# A nanobody against a SnoaL-like protein

The target is a SnoaL-like domain-containing protein from Gammaproteobacteria, possibly a single domain of it: MTTSETTIRAYIDAYNAFDIGKMCSLMHDDILFENITGEAVNLRTSGLDEFRQTAEQGKVWFSERLQTIKRIEDAGSHNVVEISYTAIVAVDLPNGLKKGDDLSLEGVSHFYITDGKISILRDFS

The starting nanobody is: EVQLVESGGGLVQTGDSLRLSCAASGSISIGASVAWFRQAPGKQRELVARVILYFLHDYADFAKVRFTISRDTAKQTVYLQMSSLRPEDTAVYYCAVDDDDYDYWGQGTQVTVSS

Predicted structure:
């Protein structure tokens, strides 16, 4: 297992445990995080403070969440990680999802890793 | 309180693409539902597309292949990318935000698709 794969797996384990502190410890101070649909950037954060604020919202929305790695591919400049995502909704949402409902989706994350820490994370859905 | 202003509407031809924008004057929570609705003359207003929690997308059947909703929280802007437009898509398009029991609506932007 490469150093990059070790970092990726540690990040996803922390994500699944709602361990925001550990997630941040695996990132550079100037982390760029983006969530992307098609060509549109839905959300962008710069730096750990903005990332942490966004990540803390996941604790509000979901009582359980699980990213499962399906595949890790080394693309040279970054790793392409295919992910299966499941979660249980913690609060009623405007789209008709109710507390306790399950949701699932498939996605891809691009992890850019420099000196063992994540410098850019792009989540595609 | 949030004020929403739509732009990007206009007269286009069948098959054209058009991108609608909705600028927010205040901060929209990343947990809010943001949506586009449309209303054609003589018809009820209908959902076109919705995004929830910045990543959960919900499309009407007529839109799910041809339209894409997105939001840019840094710019406080919501987009609707429309492609392969048809005369049936002629309507006033409204941007809406549902944040903690408040409904905020824009004034709408007219889209007219000629044959």
């Amino acid at each position: 297992m490469t150093t990059s794969e070790t970092t990726i797996r540690a990040y996803i384990d922390a994500y699944n445990a709602f361990d925001i502190g550990k997630m941040c410890s695996l990132m550079h101070d100037d982390i760029l995080f983006e969530n992307i649909t098609g060509e549109a950037v839905n959300l962008r954060t710069s730096g750990l403070d903005e990332f942490r604020q966004t990540a803390e919202q996941g604790k509000v929305w979901f009582s359980e969440r699980l990213q499962t790695i399906k595949r890790i591919e080394d693309a040279g400049s970054h790793n392409v990680v295919e992910i299966s995502y499941t979660a249980i909704v913690a609060v009623d949402l405007p789209n008709g999802l109710k507390k306790g409902d399950d949701l699932s989706l498939e996605g891809v994350s691009h992890f850019y890793i420099t000196d063992g820490k994540i410098s850019i994370l792009r989540d595609f859905s | 309180e949030v004020q929403l202003v739509e732009s990007g509407g206009g007269l286009v031809q069948t098959g054209d693409s058009l991108r609608l924008s909705c600028a927010a004057s205040g901060s929209i929570s990343i947990g809010a539902s943001v949506a586009w609705f449309r209303q054609a003359p003589g018809k009820q207003r209908e959902l076109v597309a919705r995004v929830i929690l910045y990543f959960l997308h919900d499309y009407a059947d007529f839109a799910k292949v041809r339209f894409t909703i997105s939001r840019d929280t840094a710019k406080q802007t919501v987009y609707l990318q429309m492609s392969s437009l048809r005369p049936e898509d002629t309507a006033v398009y409204y941007c809406a935000v549902d944040d903690d029991d408040y409904d905020y609506w824009g004034q709408g932007t007219q889209v007219t698709v000629s044959s």

Numbering runs sequentially along each chain, without an antibody scheme. Every structure and binding effect here is a model's plausible estimate, and none has been measured.

## The site

The site spans a helix, strands and loops. Initially, the binder's CDR2 rests on target N35, T37, L43, W61, F62, N95 and L103. CDR1 reaches target L43 and W61, and CDR3 meets target P94. Each mutant is compared with the baseline, the best design so far, and all replacements are in the binder.

## Across the three binding loops

Problem: What do I30R in CDR1 and D98V in CDR3 do together?

Solution: They give a predicted loss. I30 lies against target L43 and W61, and D98 against target P94, but the mutant cannot be placed reliably. Arginine may suit that nonpolar spot poorly, though either replacement could be responsible.

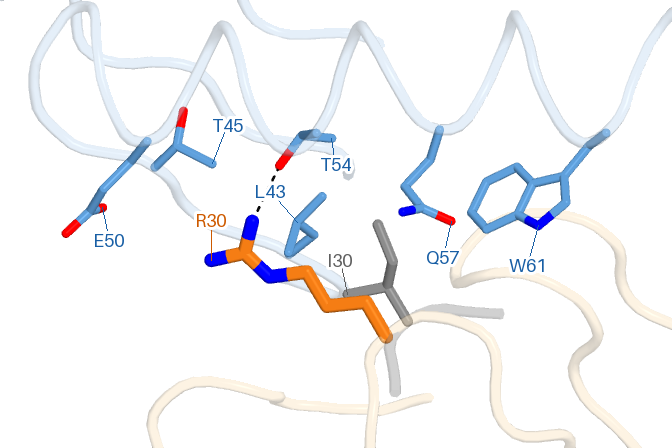
I30R near target L43 and W61, with the old side chain gray, the new one orange and target residues blue. Only one of the repeated predictions is pictured each time, with dashes for its possible hydrogen bonds; the description keeps to bonds found in a majority of the models.

Problem: How does I52P in CDR2 fare?

Solution: A loss is predicted. I52 touches target N95, whereas the proline mutant has no dependable pose. Proline restricts the backbone and may distort the loop.

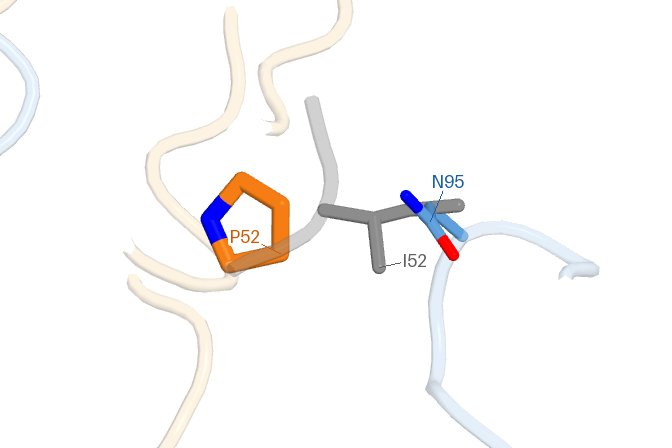
I52P beside target N95.

Problem: What follows from S33Q in CDR1 with D98M?

Solution: Predicted binding is essentially unchanged, so the baseline stays. S33 only grazes target P94, while the longer glutamine reaches target N95. M98 gives up the P94 contact, so the effects may cancel or both be small.

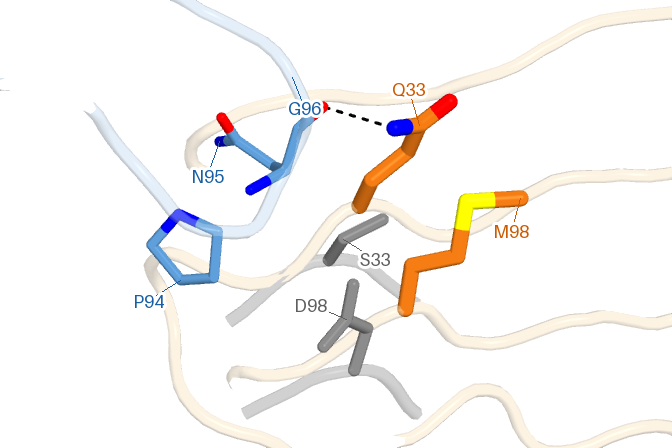
S33Q and D98M near target P94, N95 and G96.

Problem: What if CDR2 takes both L53Y and F55Y?

Solution: The result is a predicted loss. Both original side chains sit on target W61 and F62, and the mutant's position is uncertain. Burying hydroxyl groups there could be costly, but the pair cannot be separated.

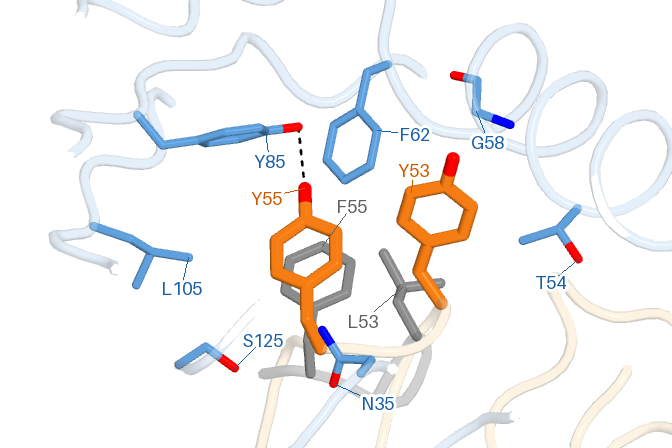
L53Y and F55Y near target T54, F62, Y85 and L105.

Problem: What comes of D98T and D101G in CDR3?

Solution: A predicted gain makes this the baseline. Neither new residue holds a steady contact, although binder I52 now meets target L93. Shedding negative charge or freeing the backbone might help, but the contacts leave the cause open.

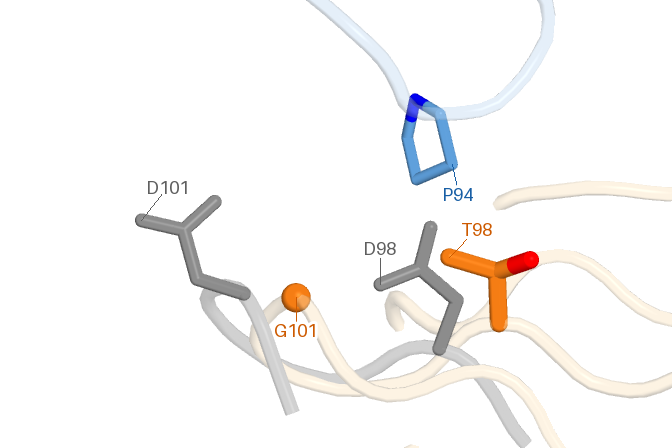
D98T and D101G near target P94.

## CDR2 and its surroundings

Problem: What does L53F do?

Solution: It brings a predicted gain and is kept. Phenylalanine touches target W61, F62 and L93, as leucine does, and its broader ring probably fills this hydrophobic patch better. Binder R50 also moves from target N95 to P94, hydrogen bonding to its backbone.

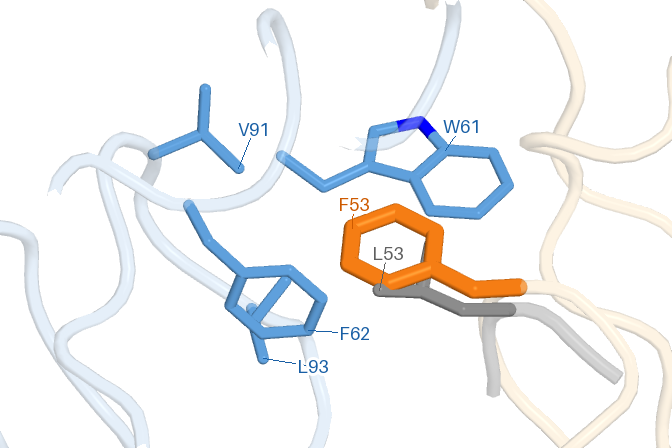
L53F among target W61, F62, V91 and L93.

Problem: What about D58S, further along CDR2?

Solution: The predicted loss is large. D58 lies against target N95, and with serine no convincing pose emerges. Aspartate may support the loop's shape, since that contact alone hardly explains the size.

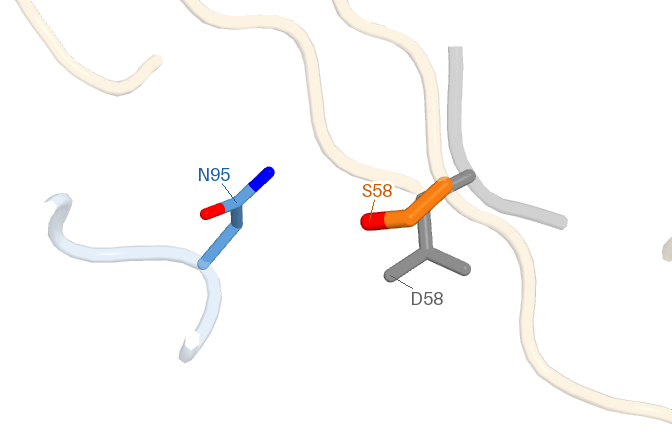
D58S beside target N95.

Problem: How do S33A and F53A fare together?

Solution: They produce a predicted loss. A33 settles onto target P94, but A53 keeps only target W61, releasing F62 and L93. Binder I30 and Y54 also leave W61. The missing ring is the likelier cause, though it is not isolated.

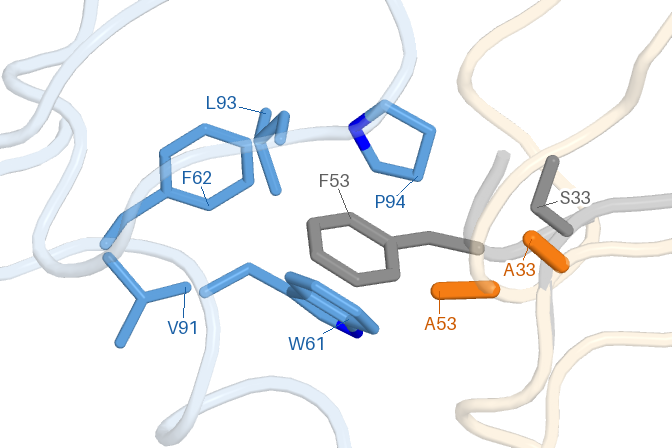
F53A and S33A near target W61, F62, L93 and P94.

Problem: What happens with L56F in CDR2?

Solution: This is a predicted gain, carried forward. The ring keeps leucine's contact with target L103 and adds S104, plausibly covering more of the strand. The binder's G31 backbone now hydrogen bonds to target N95, and I52 trades target L93 for L97, while R50 lets go of P94.

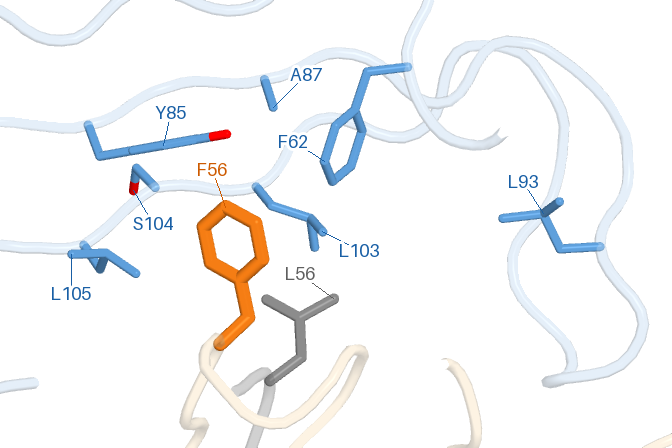
L56F near target F62, Y85, L103, S104 and L105.

Problem: What is the effect of F53G?

Solution: A large loss is predicted. F53 by now touches target W61, F62, L93, L97 and L103, and the glycine mutant finds no reliable placement. Removing the side chain presumably empties this patch and loosens the loop.

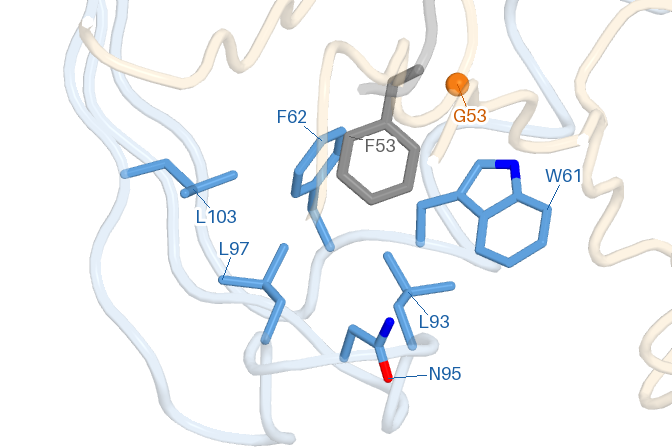
F53G among target W61, F62, L93, L97 and L103.

Problem: What do Y54R and F56L do to CDR2?

Solution: Together they cause a large predicted loss. Y54 rests on target N35, L43 and W61, and F56 on target L103 and S104. Without these rings the pose is unresolved. Reversing L56F probably contributes, and arginine may fit poorly.

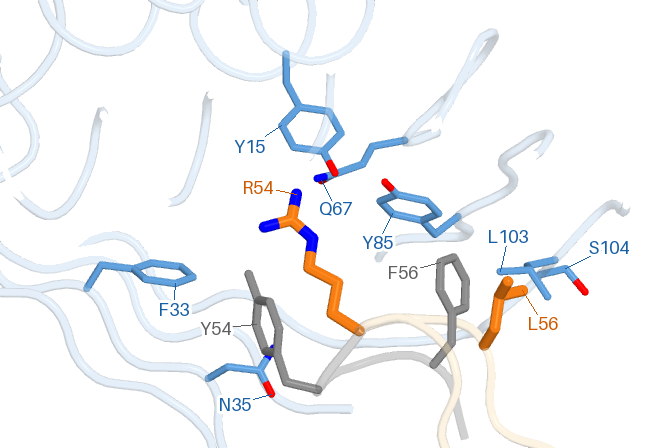
Y54R and F56L overlaid on the baseline pose, near target F33, N35, Y85 and L103.

Problem: How does F55E compare?

Solution: It comes out as a predicted loss. F55 nestles against target F62, Y85 and L105. Glutamate hydrogen bonds to target Y15 and Y85, but leaves F62 and L105 as the binder shifts. The new bonds apparently cannot repay the lost packing and the cost of burying a charge.

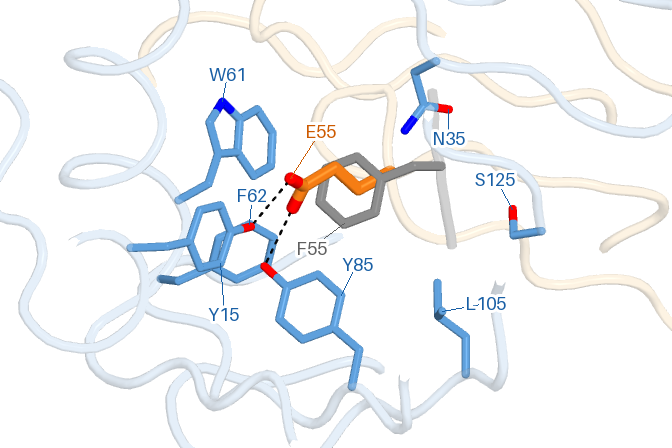
F55E near target Y15, F62, Y85 and L105.

Problem: What results from F53Y with D99R in CDR3?

Solution: The pair gives a predicted loss. Tyrosine hydrogen bonds to the backbone of target T54 and G58, keeping W61 and F62 but abandoning L93, L97 and L103. Its hydroxyl may drive the accompanying shift in pose. R99 loses a faint contact with target P94 and could share responsibility.

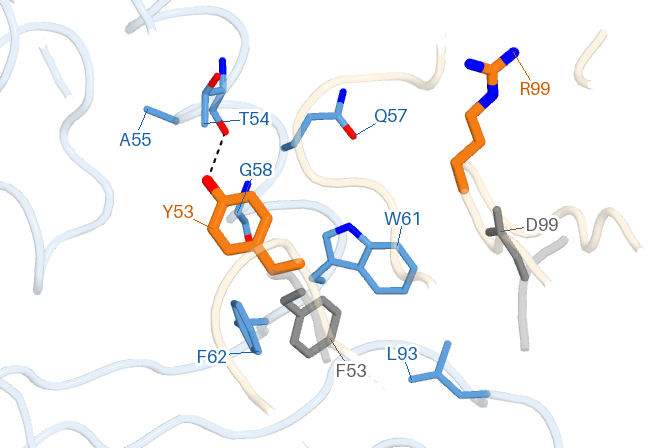
F53Y and D99R, with target T54, G58, W61, F62 and L93.

## The edges of the interface

Problem: What about I30L with D99W?

Solution: A gain is predicted, and both replacements stay. L30 retains isoleucine's contacts with target Q57 and W61. Where D99 merely brushes target P94, tryptophan lies against P94 and N95. Its broad ring may supply the benefit, though neither replacement is tested alone.

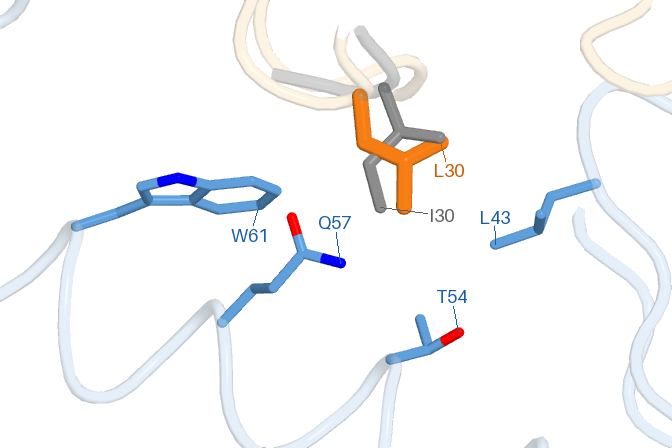
I30L near target L43, T54, Q57 and W61.

Problem: What do V34M in CDR1 and H57K in CDR2 bring?

Solution: They bring a predicted gain and join the baseline. Neither residue at 34 touches the target steadily. Lysine preserves histidine's hydrogen bond and packing with target T37 but loses S125. These contacts do not account for the gain.

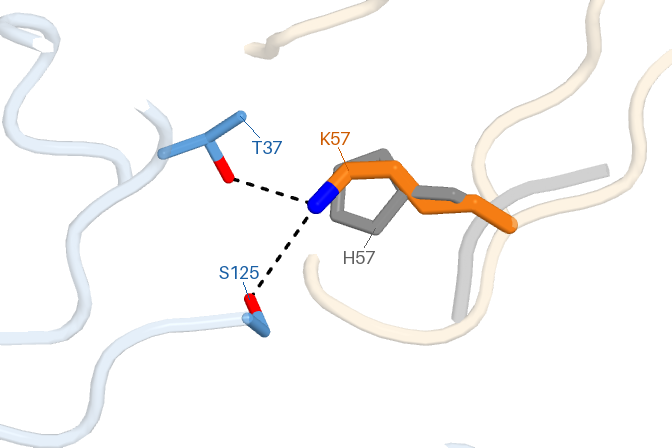
H57K near target T37 and S125.

## CDR2 and the neighboring loops

Problem: What does Y54Q do?

Solution: It causes a large predicted loss. Glutamine only skims target N35, L43 and W61, where tyrosine sits firmly, and binder F55 loses target F62. A flexible amide seems a poor substitute for a flat ring.

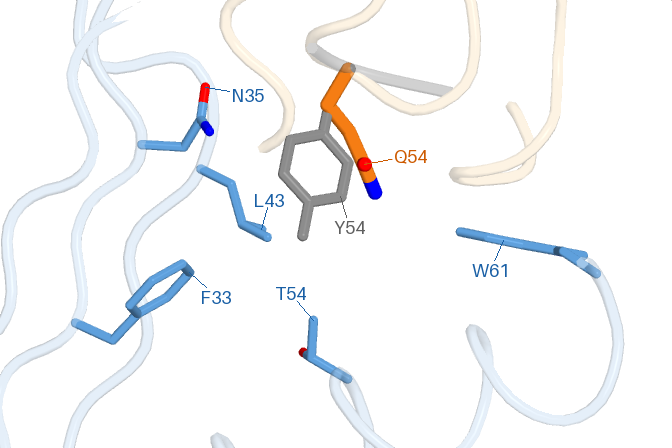
Y54Q near target F33, N35, L43 and W61.

Problem: And Y54D with G101A?

Solution: Here the predicted loss is large, with no trustworthy pose. Short, charged aspartate is unlikely to cover target L43 and W61 as tyrosine does. Alanine might also disturb the backbone hydrogen bond that G101 now makes with target P94.

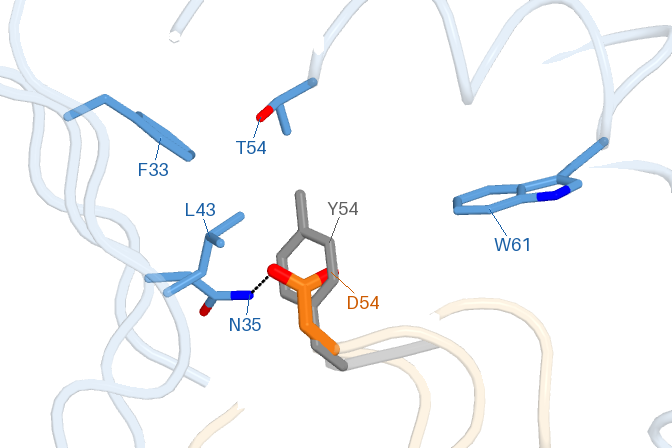
Y54D near target F33, N35, L43 and W61.

Problem: What happens with G31N in CDR1 and I52V?

Solution: The prediction barely moves, and neither is adopted. N31 keeps the backbone bond to target N95 and adds contact with W61, while valine still reaches target L97. Preserving the existing contacts may be why the pair is tolerated.

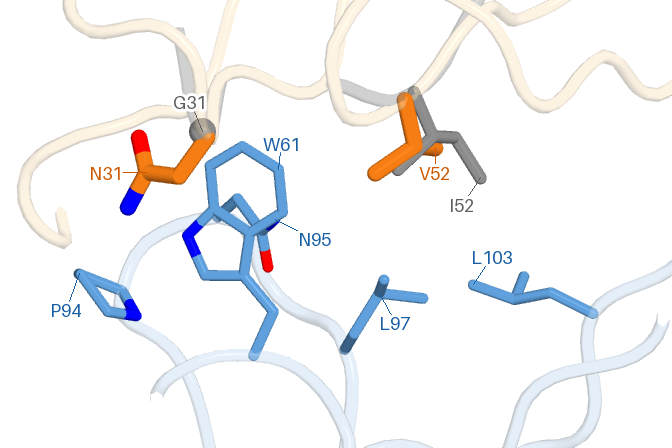
G31N and I52V near target W61, N95 and L97.

Problem: What follows from F56L with D100F in CDR3?

Solution: A large predicted loss follows. F56 now spans target F62, Y85 and L103 through L105, whereas leucine makes only glancing contacts. Binder F53 also loses target F62. D100 grazes target P94, and F100 finds no steady partner. The earlier L56F result points toward the missing ring, without excluding D100F.

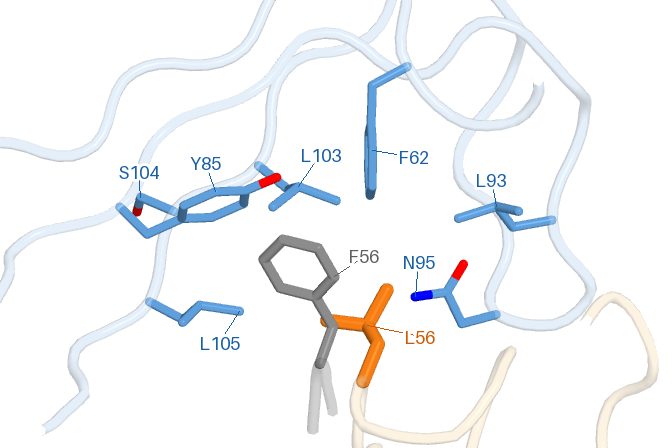
F56L near target F62, Y85, L103, S104 and L105.

## The whole interface

The best design carries I30L, V34M, L53F, L56F, H57K, D98T, D99W and D101G. It has a confidently modelled interface and a large predicted gain over the start.

Its sequence is: EVQLVESGGGLVQTGDSLRLSCAASGSISLGASMAWFRQAPGKQRELVARVIFYFFKDYADFAKVRFTISRDTAKQTVYLQMSSLRPEDTAVYYCAVTWDGYDYWGQGTQVTVSS

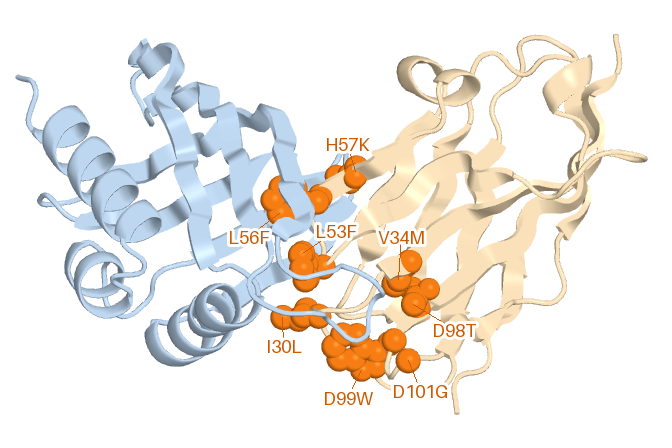
The final complex, with the target pale blue, the binder pale orange and the replaced side chains as orange spheres.

The predictions favor an aromatic run in CDR2. Binder F53 covers target W61, F62 and the nearby leucines, while Y54 lies on target N35, L43 and W61. F55 and F56 share target F62, Y85 and L105, with F56 extending to L103 and S104.

Around this core, the favored design puts aliphatic side chains at binder 30 and 52, against target W61 and L97 respectively. Binder W99 covers target P94 and N95, and K57 hydrogen bonds to target T37. The backbones of binder G31 and G101 bond to target N95 and P94, and those of framework R71 and T73 to target N42, though these framework positions are untested.

The predictions argue against shrinking the CDR2 rings or making them more polar, even when new hydrogen bonds form. They also disfavor proline at binder 52 and serine in place of D58.